Q: The target is a MerR family DNA-binding transcriptional regulator from Bacillales.

Target sequence: MSIVFTPSQVAHELHVSTTTLRRYEGLGLIPDVPRTPSNRRCYGLVHVQAFKAVRALLKGFEIPVAYEAMRKMKHGETEAAFWLLNRQLYQLQTEKQRMEDIMGMIRTADFTNSRA

Starting minibinder: DDDDDDDDDDDDEELRRRIIRAFIAFVIVMGEYLRVKKELEEKVGSDDDDDEDDLRDELDDLFDKLQDAKDELLDLFKEWRKRRRKQ

Here is the predicted structure of the unmutated complex.
Amino acid sequence: MSIVFTPSQVAHELHVSTTTLRRYEGLGLIPDVPRTPSNRRCYGLVHVQAFKAVRALLKGFEIPVAYEAMRKMKHGETEAAFWLLNRQLYQLQTEKQRMEDIMGMIRTADFTNSRA
Amino acid sequence: DDDDDDDDDDDDEELRRRIIRAFIAFVIVMGEYLRVKKELEEKVGSDDDDDEDDLRDELDDLFDKLQDAKDELLDLFKEWRKRRRKQ
């Protein structure tokens, strides 16, 4: 079934403003949005999913990275989008290692590791 | 059993849709992982041990989910390449 959402409905669901949704569209981050004869936006499920992905990407990445990932996905280059993002995650490995070192030092006061 | 029967189960279009959905799921989990990671980094060295332990547990859970999502994507990418190479 074709499910259609208004901008207000999508903004409410995602806890953002309709201005934010239009900003994401203007940056080219969202698939093409059809319009009614009265020129109103018709969001489908694919657009809601894209908005969710963009919001999630912008929690961890800058706009150029999010743009490139979404652009690749729109052209069917999803594997290339994955490798782009995976490279970014790889660089954060040193941050994770630093966190694990700190957690390891806290655990040093307790030898009774249940896995031993 | 490429001859018959399992018609439409392995449609290239179905596989494409599965890849897109798996990619979106991966991105969502990655966003949450990075958010929790940043929050934990801000709490190390200046805050309550209970909050730190809770965030560490959440991060471990998200890391597992992230690995699962990555593994699913990699399997789907292999399947897609395999179908394309046979043509």
């Amino acid at each position: 079934m074709s499910i259609v959402f208004t901008p207000s409905q999508v903004a409410h669901e995602l806890h953002v403003s309709t201005t934010t949704l239009r900003r994401y569209e203007g940056l080219g981050l969202i698939p093409d949005v059809p319009r009614t004869p009265s020129n109103r936006r018709c969001y489908g499920l694919v657009h809601v999913q894209a908005f969710k992905a963009v919001r999630a990407l912008l929690k961890g990445f800058e706009i150029p990275v999010a743009y490139e990932a979404m652009r690749k996905m729109k052209h069917g280059e999803t594997e290339a989008a994955f490798w782009l993002l995976n490279r970014q995650l790889y660089q954060l490995q040193t941050e994770k290692q630093r966190m694990e070192d700190i957690m390891g030092m806290i655990r040093t006061a307790d030898f009774t590791n249940s896995r031993a | 059993d490429d001859d018959d029967d399992d018609d439409d189960d392995d449609d290239d279009e179905e596989l494409r849709r599965r890849i897109i959905r798996a990619f979106i799921a991966f991105v969502i989990v990655m966003g949450e992982y990075l958010r929790v990671k940043k929050e934990l980094e801000e709490k190390v060295g200046s805050d309550d041990d209970d909050d730190e332990d809770d965030l560490r547990d959440e991060l471990d859970d998200l890391f597992d989910k992230l690995q699962d999502a990555k593994d699913e994507l990699l399997d789907l990418f292999k399947e897609w390449r395999k179908r394309r190479r046979k043509q």

A: Every structure and outcome here is a computed prediction, not a laboratory measurement.

Q: Do the binder swaps V27->R, E32->R and E41->Q weaken the predicted interaction?

A: Yes, greatly, and no reliable bound arrangement emerges. In the starting first helix, V27 sits against target A53 and L57, E32 forms a salt bridge with target K59, and E41 has no regular partner. The arginines plausibly put charge into a nonpolar patch and turn an attraction into repulsion, though their effects cannot be separated. The start remains the running best.

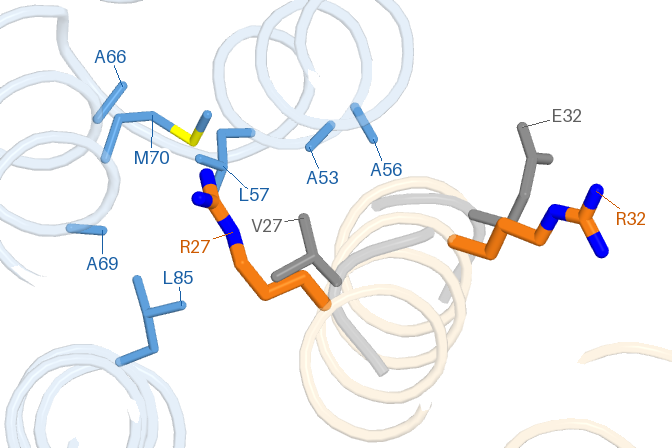
V27->R and E32->R laid onto the earlier pose near target A53, A56 and L57, with old side chains gray, new ones orange and target residues blue. Dashes in these pictures mark polar contacts in a single prediction; the text counts only contacts that most of the models share.

Q: Do E41->V and F63->Y damage the interface?

A: No, predicted binding holds about level. Binder position 41 stays unengaged, while Y63 on the second helix only grazes target Q93, where phenylalanine had no lasting contact. Both seem peripheral, and neither swap is kept.

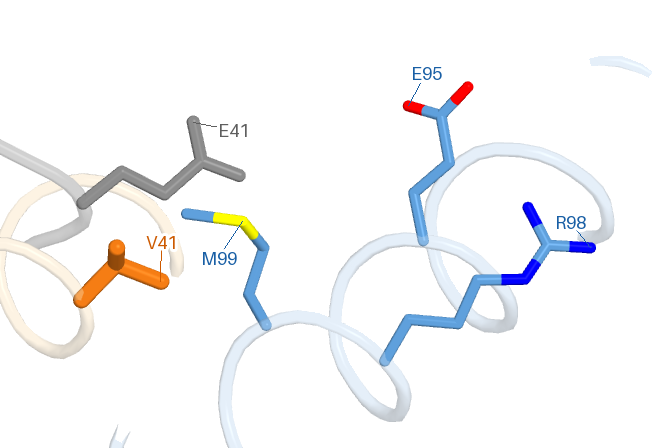
E41->V near target E95, R98 and M99.

Q: Do M30->Y, R56->L and F77->Y make the binder less effective?

A: Yes, far less in the model. Binder Y30 trades methionine's contacts with target F61, L85 and L89 for L92. Binder Y77 hydrogen-bonds to target T78 but loses F82, and the previously unengaged position 56 reaches target E100 and M103. The whole binder shifts, drawing its F23 off target T78 and A81. The larger side chains may not fit the original seating.

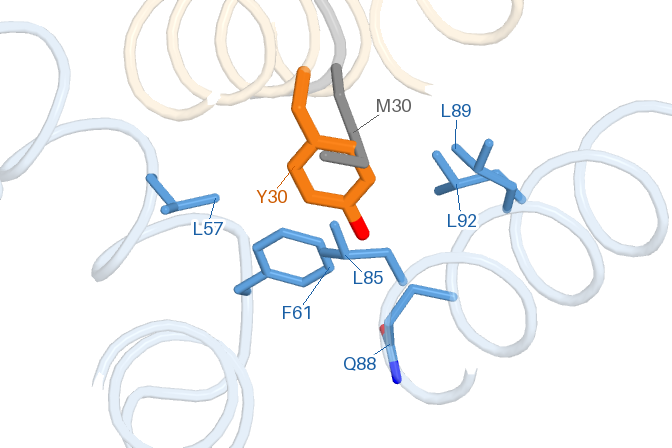
M30->Y among target F61, L85, L89 and L92.

Q: After V44->R and K70->V, how well does it bind?

A: Much less well, by prediction, with no dependable placement on the target. Binder V44, in the loop, has no partner to lose, but K70 lies along target F82 and hydrogen-bonds to N86. Valine has neither that reach nor a polar tip, making K70->V the likelier cause.

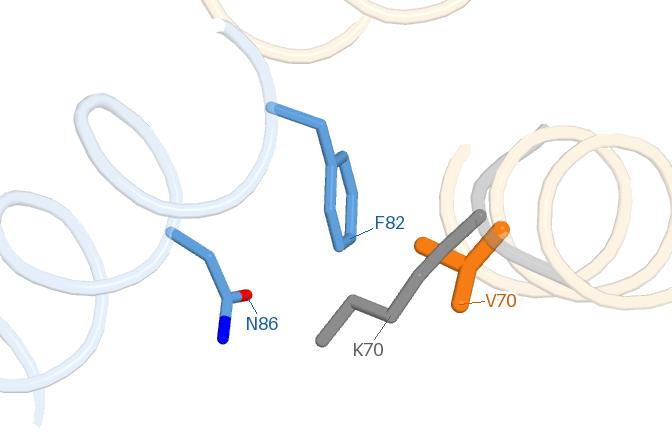
K70->V laid onto the earlier pose beside target F82 and N86.

Q: How would you categorise L40->Y, E41->D and V44->R?

A: Affinity-neutral, as computed. None of the original residues holds the target, and binder Y40 still does not. Binder D41 gains a salt bridge to target K96, while R44 gains one to E100 but also approaches the positive K96, perhaps offsetting the benefit. Arginine is evidently tolerated at 44, which strengthens the case against K70->V. The running best is unchanged.

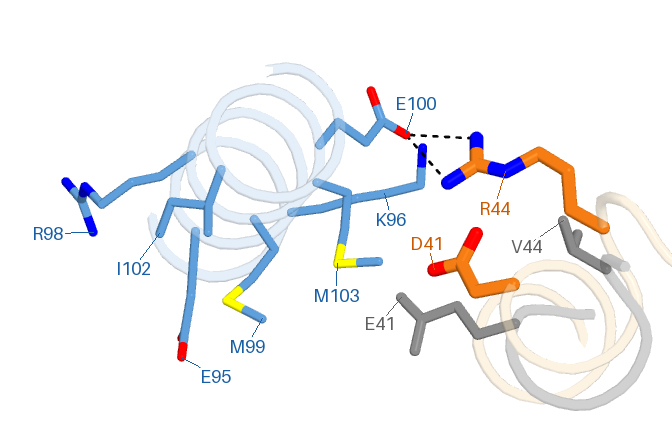
V44->R and E41->D near target K96 and E100.

Q: Are F63->I and F77->L likely to strengthen binding?

A: No, they are predicted to weaken it sharply. Binder position 63 stays out of contact. Binder F77 spans target T78, E79 and F82, whereas leucine reaches only the first two, and binder E32 also loses its bridge to target K59. The missing contact between aromatic rings is a plausible cause.

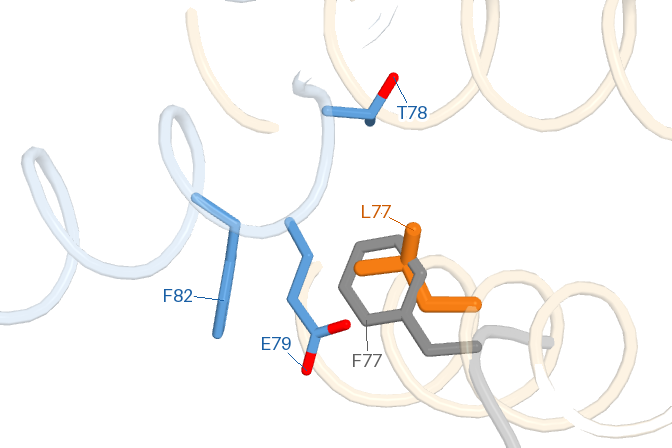
F77->L beside target T78, E79 and F82.

Q: Do E52->K, L74->M and F77->L weaken the interaction?

A: Yes, the modelled loss is large. Binder position 52 remains free, and M74 preserves leucine's contacts with target F82 and W83. Binder L77, however, retains only target E79, while binder F26 and M30 slip off target L85. Suspicion again falls on removing the ring at 77.

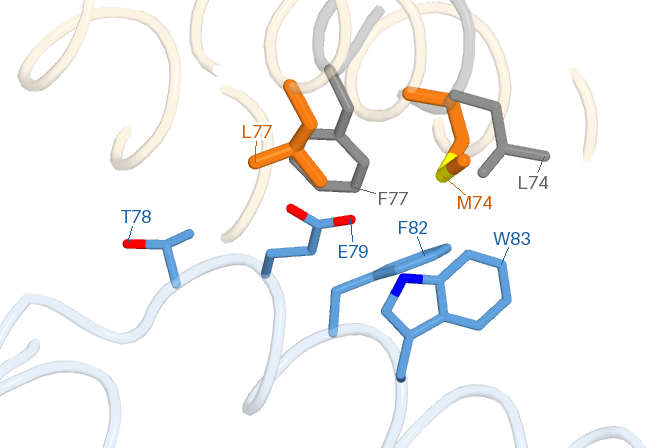
F77->L and L74->M near target E79, F82 and W83.

Q: Does the interface suffer from I24->Q, E32->S and L34->K?

A: No, binding is expected to stay about the same. Binder Q24 keeps isoleucine's contact with target Q49, adds a hydrogen bond to it, and reaches A50 and A53. Binder S32 gives up the bridge to target K59. Binder K34 loses leucine's contacts with target F61 and L89, but keeps L92 and hydrogen-bonds to the G60 backbone. New polar bonds may balance the losses. These swaps are not carried forward.

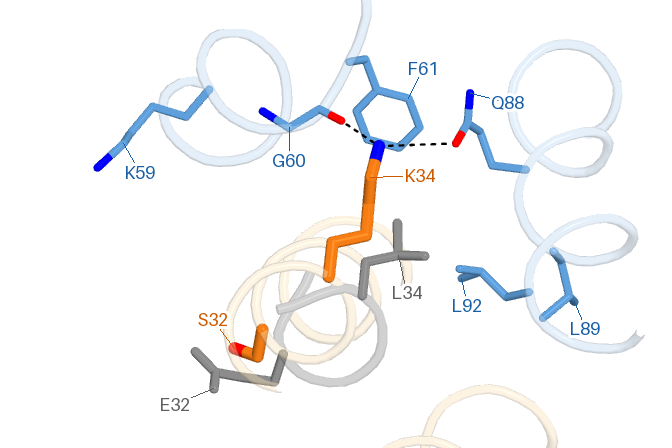
L34->K and E32->S near target K59, G60, F61 and L92.

Q: Is the binder less effective with E52->R, L73->Y and F77->M?

A: Yes, far less, according to the prediction. Binder position 52 still has no partner. Binder Y73 keeps leucine's contact with target F82 and adds a hydrogen bond to the T78 backbone, but M77 loses both T78 and F82, retaining E79. A flexible chain seems a poor substitute for the broad phenylalanine ring.

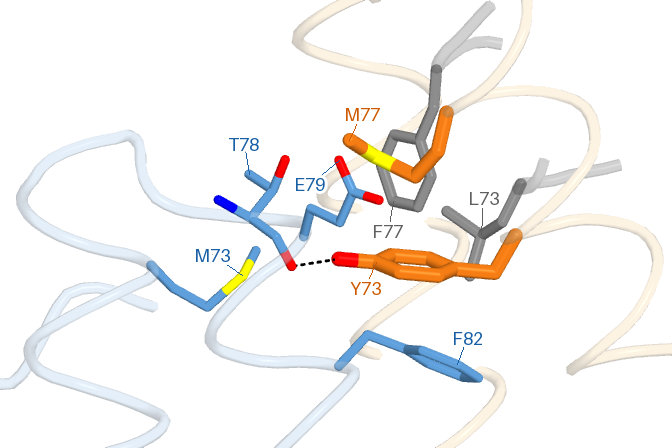
F77->M and L73->Y near target T78, E79 and F82.

Q: How well does it bind after L66->F, L73->R and R81->L?

A: Far less well in the calculation, which yields no trustworthy complex. Originally, binder L66 brushes target L89, L73 rests on target F82, and R81 pairs with target E79. The design adds bulk, brings charge to a hydrophobic contact and removes a salt bridge, and any of these could hurt.

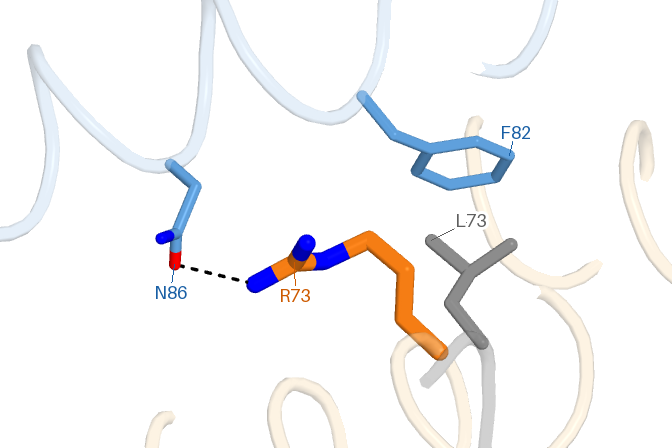
L73->R beside target F82 and N86.

Q: Which category fits F23->Y, V27->F and E41->K?

A: Strongly affinity-reducing, as predicted, with the bound position left uncertain. Binder F23 normally nestles among target M73, T78, A81, F82 and L85, and V27 meets target A53 and L57. A hydroxyl in that largely nonpolar pocket, or a ring in valine's space, could prevent close approach. Binder position 41 has already tolerated other swaps.

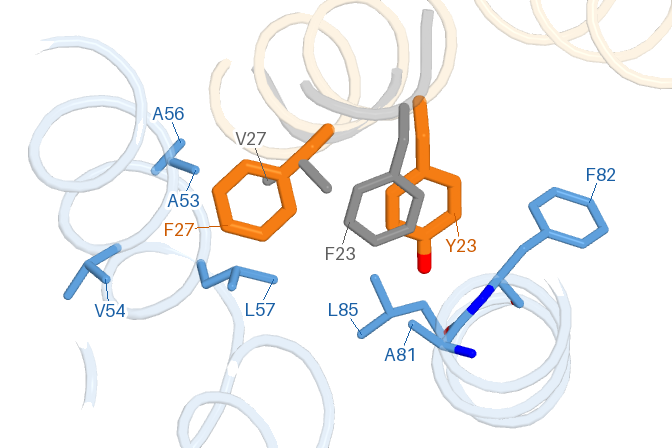
F23->Y and V27->F laid onto the earlier pose near target A53, L57, F82 and L85.

Q: Should I20->V, F23->A and E52->D strengthen binding?

A: No, modelled binding falls steeply. Binder A23 only skims target M73 and T78, leaving the pocket largely empty, which is the likeliest explanation. The other changes look minor: binder position 20 loses a faint contact with target T78, and 52 gains one with target M103.

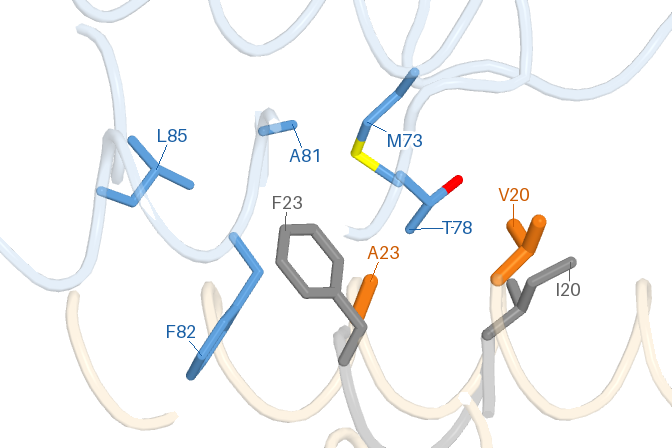
F23->A and I20->V near target M73, T78, A81, F82 and L85.

Q: Is the interaction weaker with F23->T, E52->K and F77->L?

A: Yes, much weaker in the prediction, and no convincing binding mode remains. Binder E52 has no contact to lose, but both phenylalanines lie against target T78 and F82. Small, polar threonine and non-aromatic leucine probably cannot cover that surface.

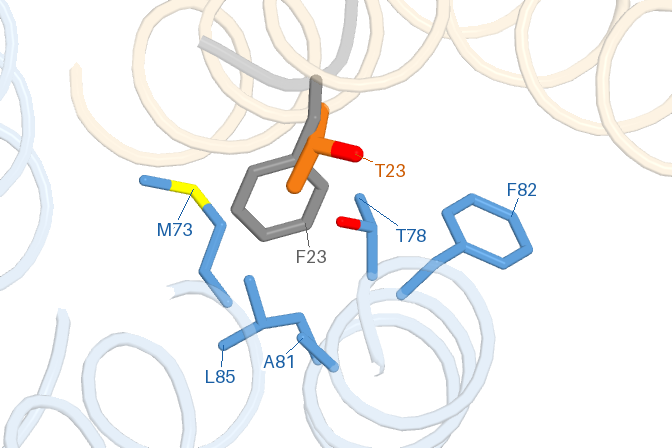
F23->T laid onto the earlier pose among target M73, T78, A81, F82 and L85.

Q: Do F23->L, Y33->M and L40->I harm the interface?

A: Yes, predicted binding plainly suffers. Binder L23 keeps target M73 and F82 but loses T78, A81 and L85. The previously unengaged binder positions 33 and 40 now graze target L92 and meet M99, respectively. The drop is milder than in the designs with alanine or threonine at 23, consistent with leucine partly filling the pocket.

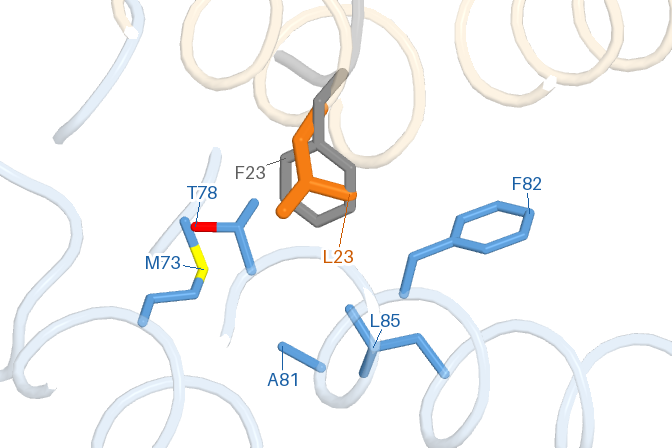
F23->L among target M73, T78, A81, F82 and L85.

Q: Do I19->V, E52->A and L73->I leave the binder less effective?

A: Yes, clearly so in the model. Yet binder V19 still meets target T78, I73 still meets target F82, and position 52 remains free. Elsewhere some contacts appear and others vanish, including binder F26 with target L85. The contacts offer no clear explanation.

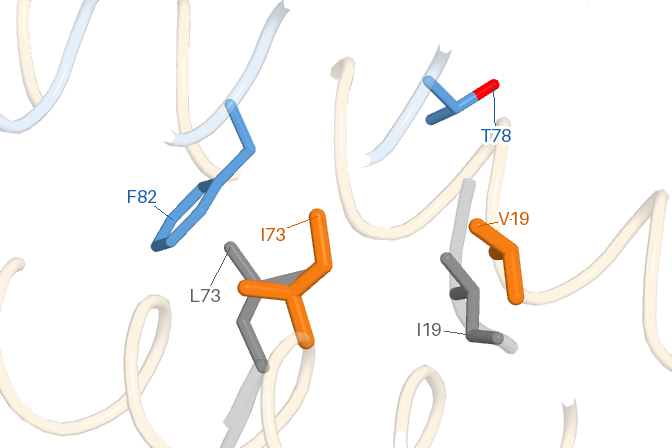
I19->V and L73->I beside target T78 and F82.

Q: After K37->L, V44->R and D60->E, how well does it bind?

A: Better than before, the prediction says. Binder K37 only brushed target L92 and K96; leucine settles against K96 and removes a positive charge from beside it. Binder R44, unlike valine, forms a salt bridge with target E100, while position 60 stays unengaged. Binder Y33 and L66 also gain contact with target Q93 and L89, respectively. V44->R appeared earlier without a net gain, so it cannot take sole credit. All three swaps enter the new running best.

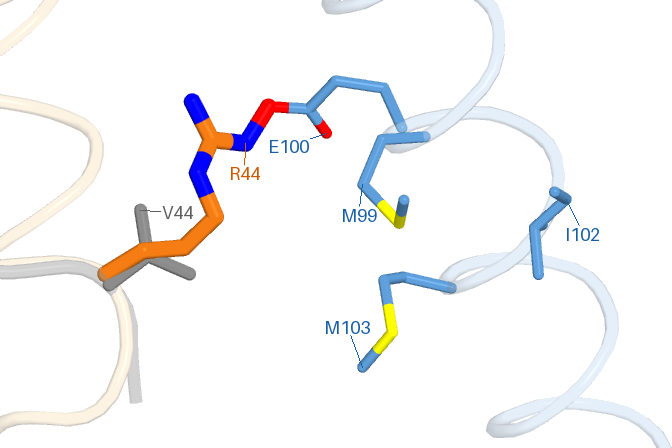
V44->R near target M99, E100 and M103.

Q: Against that running best, how would you categorise M30->A and F63->M?

A: Affinity-enhancing, as modelled. Binder A30 keeps methionine's contacts with target F61 and L89 but gives up L85, and position 63 loses its light touch on target Q93. Binder F23, I24 and F26 gain target L29, A50 and L89, respectively, although binder E32 loses target K59 and Y33 loses target L89. A smaller residue at 30 may let the helix settle more snugly, which fits the poor result with tyrosine, but neither swap is isolated. Both are kept.

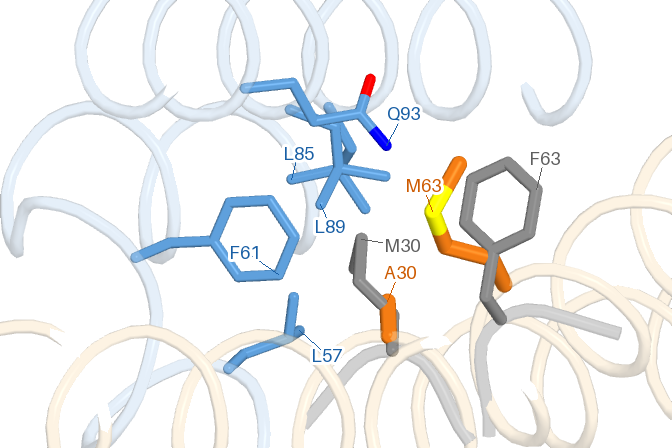
M30->A and F63->M near target F61, L85, L89 and Q93.

Q: Which design is best overall?

A: That last one, carrying M30->A, K37->L, V44->R, D60->E and F63->M. It has a confidently modelled interface and is predicted to bind better than the start.

Final sequence: DDDDDDDDDDDDEELRRRIIRAFIAFVIVAGEYLRVLKELEEKRGSDDDDDEDDLRDELEDLMDKLQDAKDELLDLFKEWRKRRRKQ

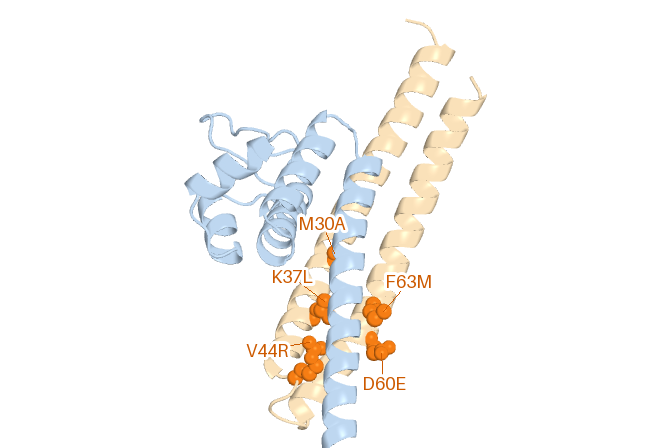
The whole final complex, with the target pale blue, the binder pale orange and the side chains that differ from the start as orange spheres.

Q: What does this target want from a binder?

A: The predictions favor a hydrophobic core around target F82. Phenylalanine suits binder position 23, in the pocket lined by target M73, A81, F82 and L85, and position 77, across target T78, E79 and F82. Every design replacing either fares worse, though always alongside other swaps. Binder F26, L73 and L74 complete this core, with K70 reaching target N86 and R81 pairing with target E79.

Along the first helix, the predictions favor compact nonpolar residues: valine at 27 against target A53 and L57, and alanine at 30 against target F61 and L89. Farther out, they favor leucine at 37 beside target K96 together with arginine at 44 facing target E100. Binder positions 24 and 34 can accept polar residues that make hydrogen bonds, and the bridge from E32 to target K59 appears dispensable.

The predictions argue against shrinking or adding hydroxyls to the phenylalanines at 23 and 77, putting bulk at 27 or 30, bringing charge to 27 or 73, and shortening K70.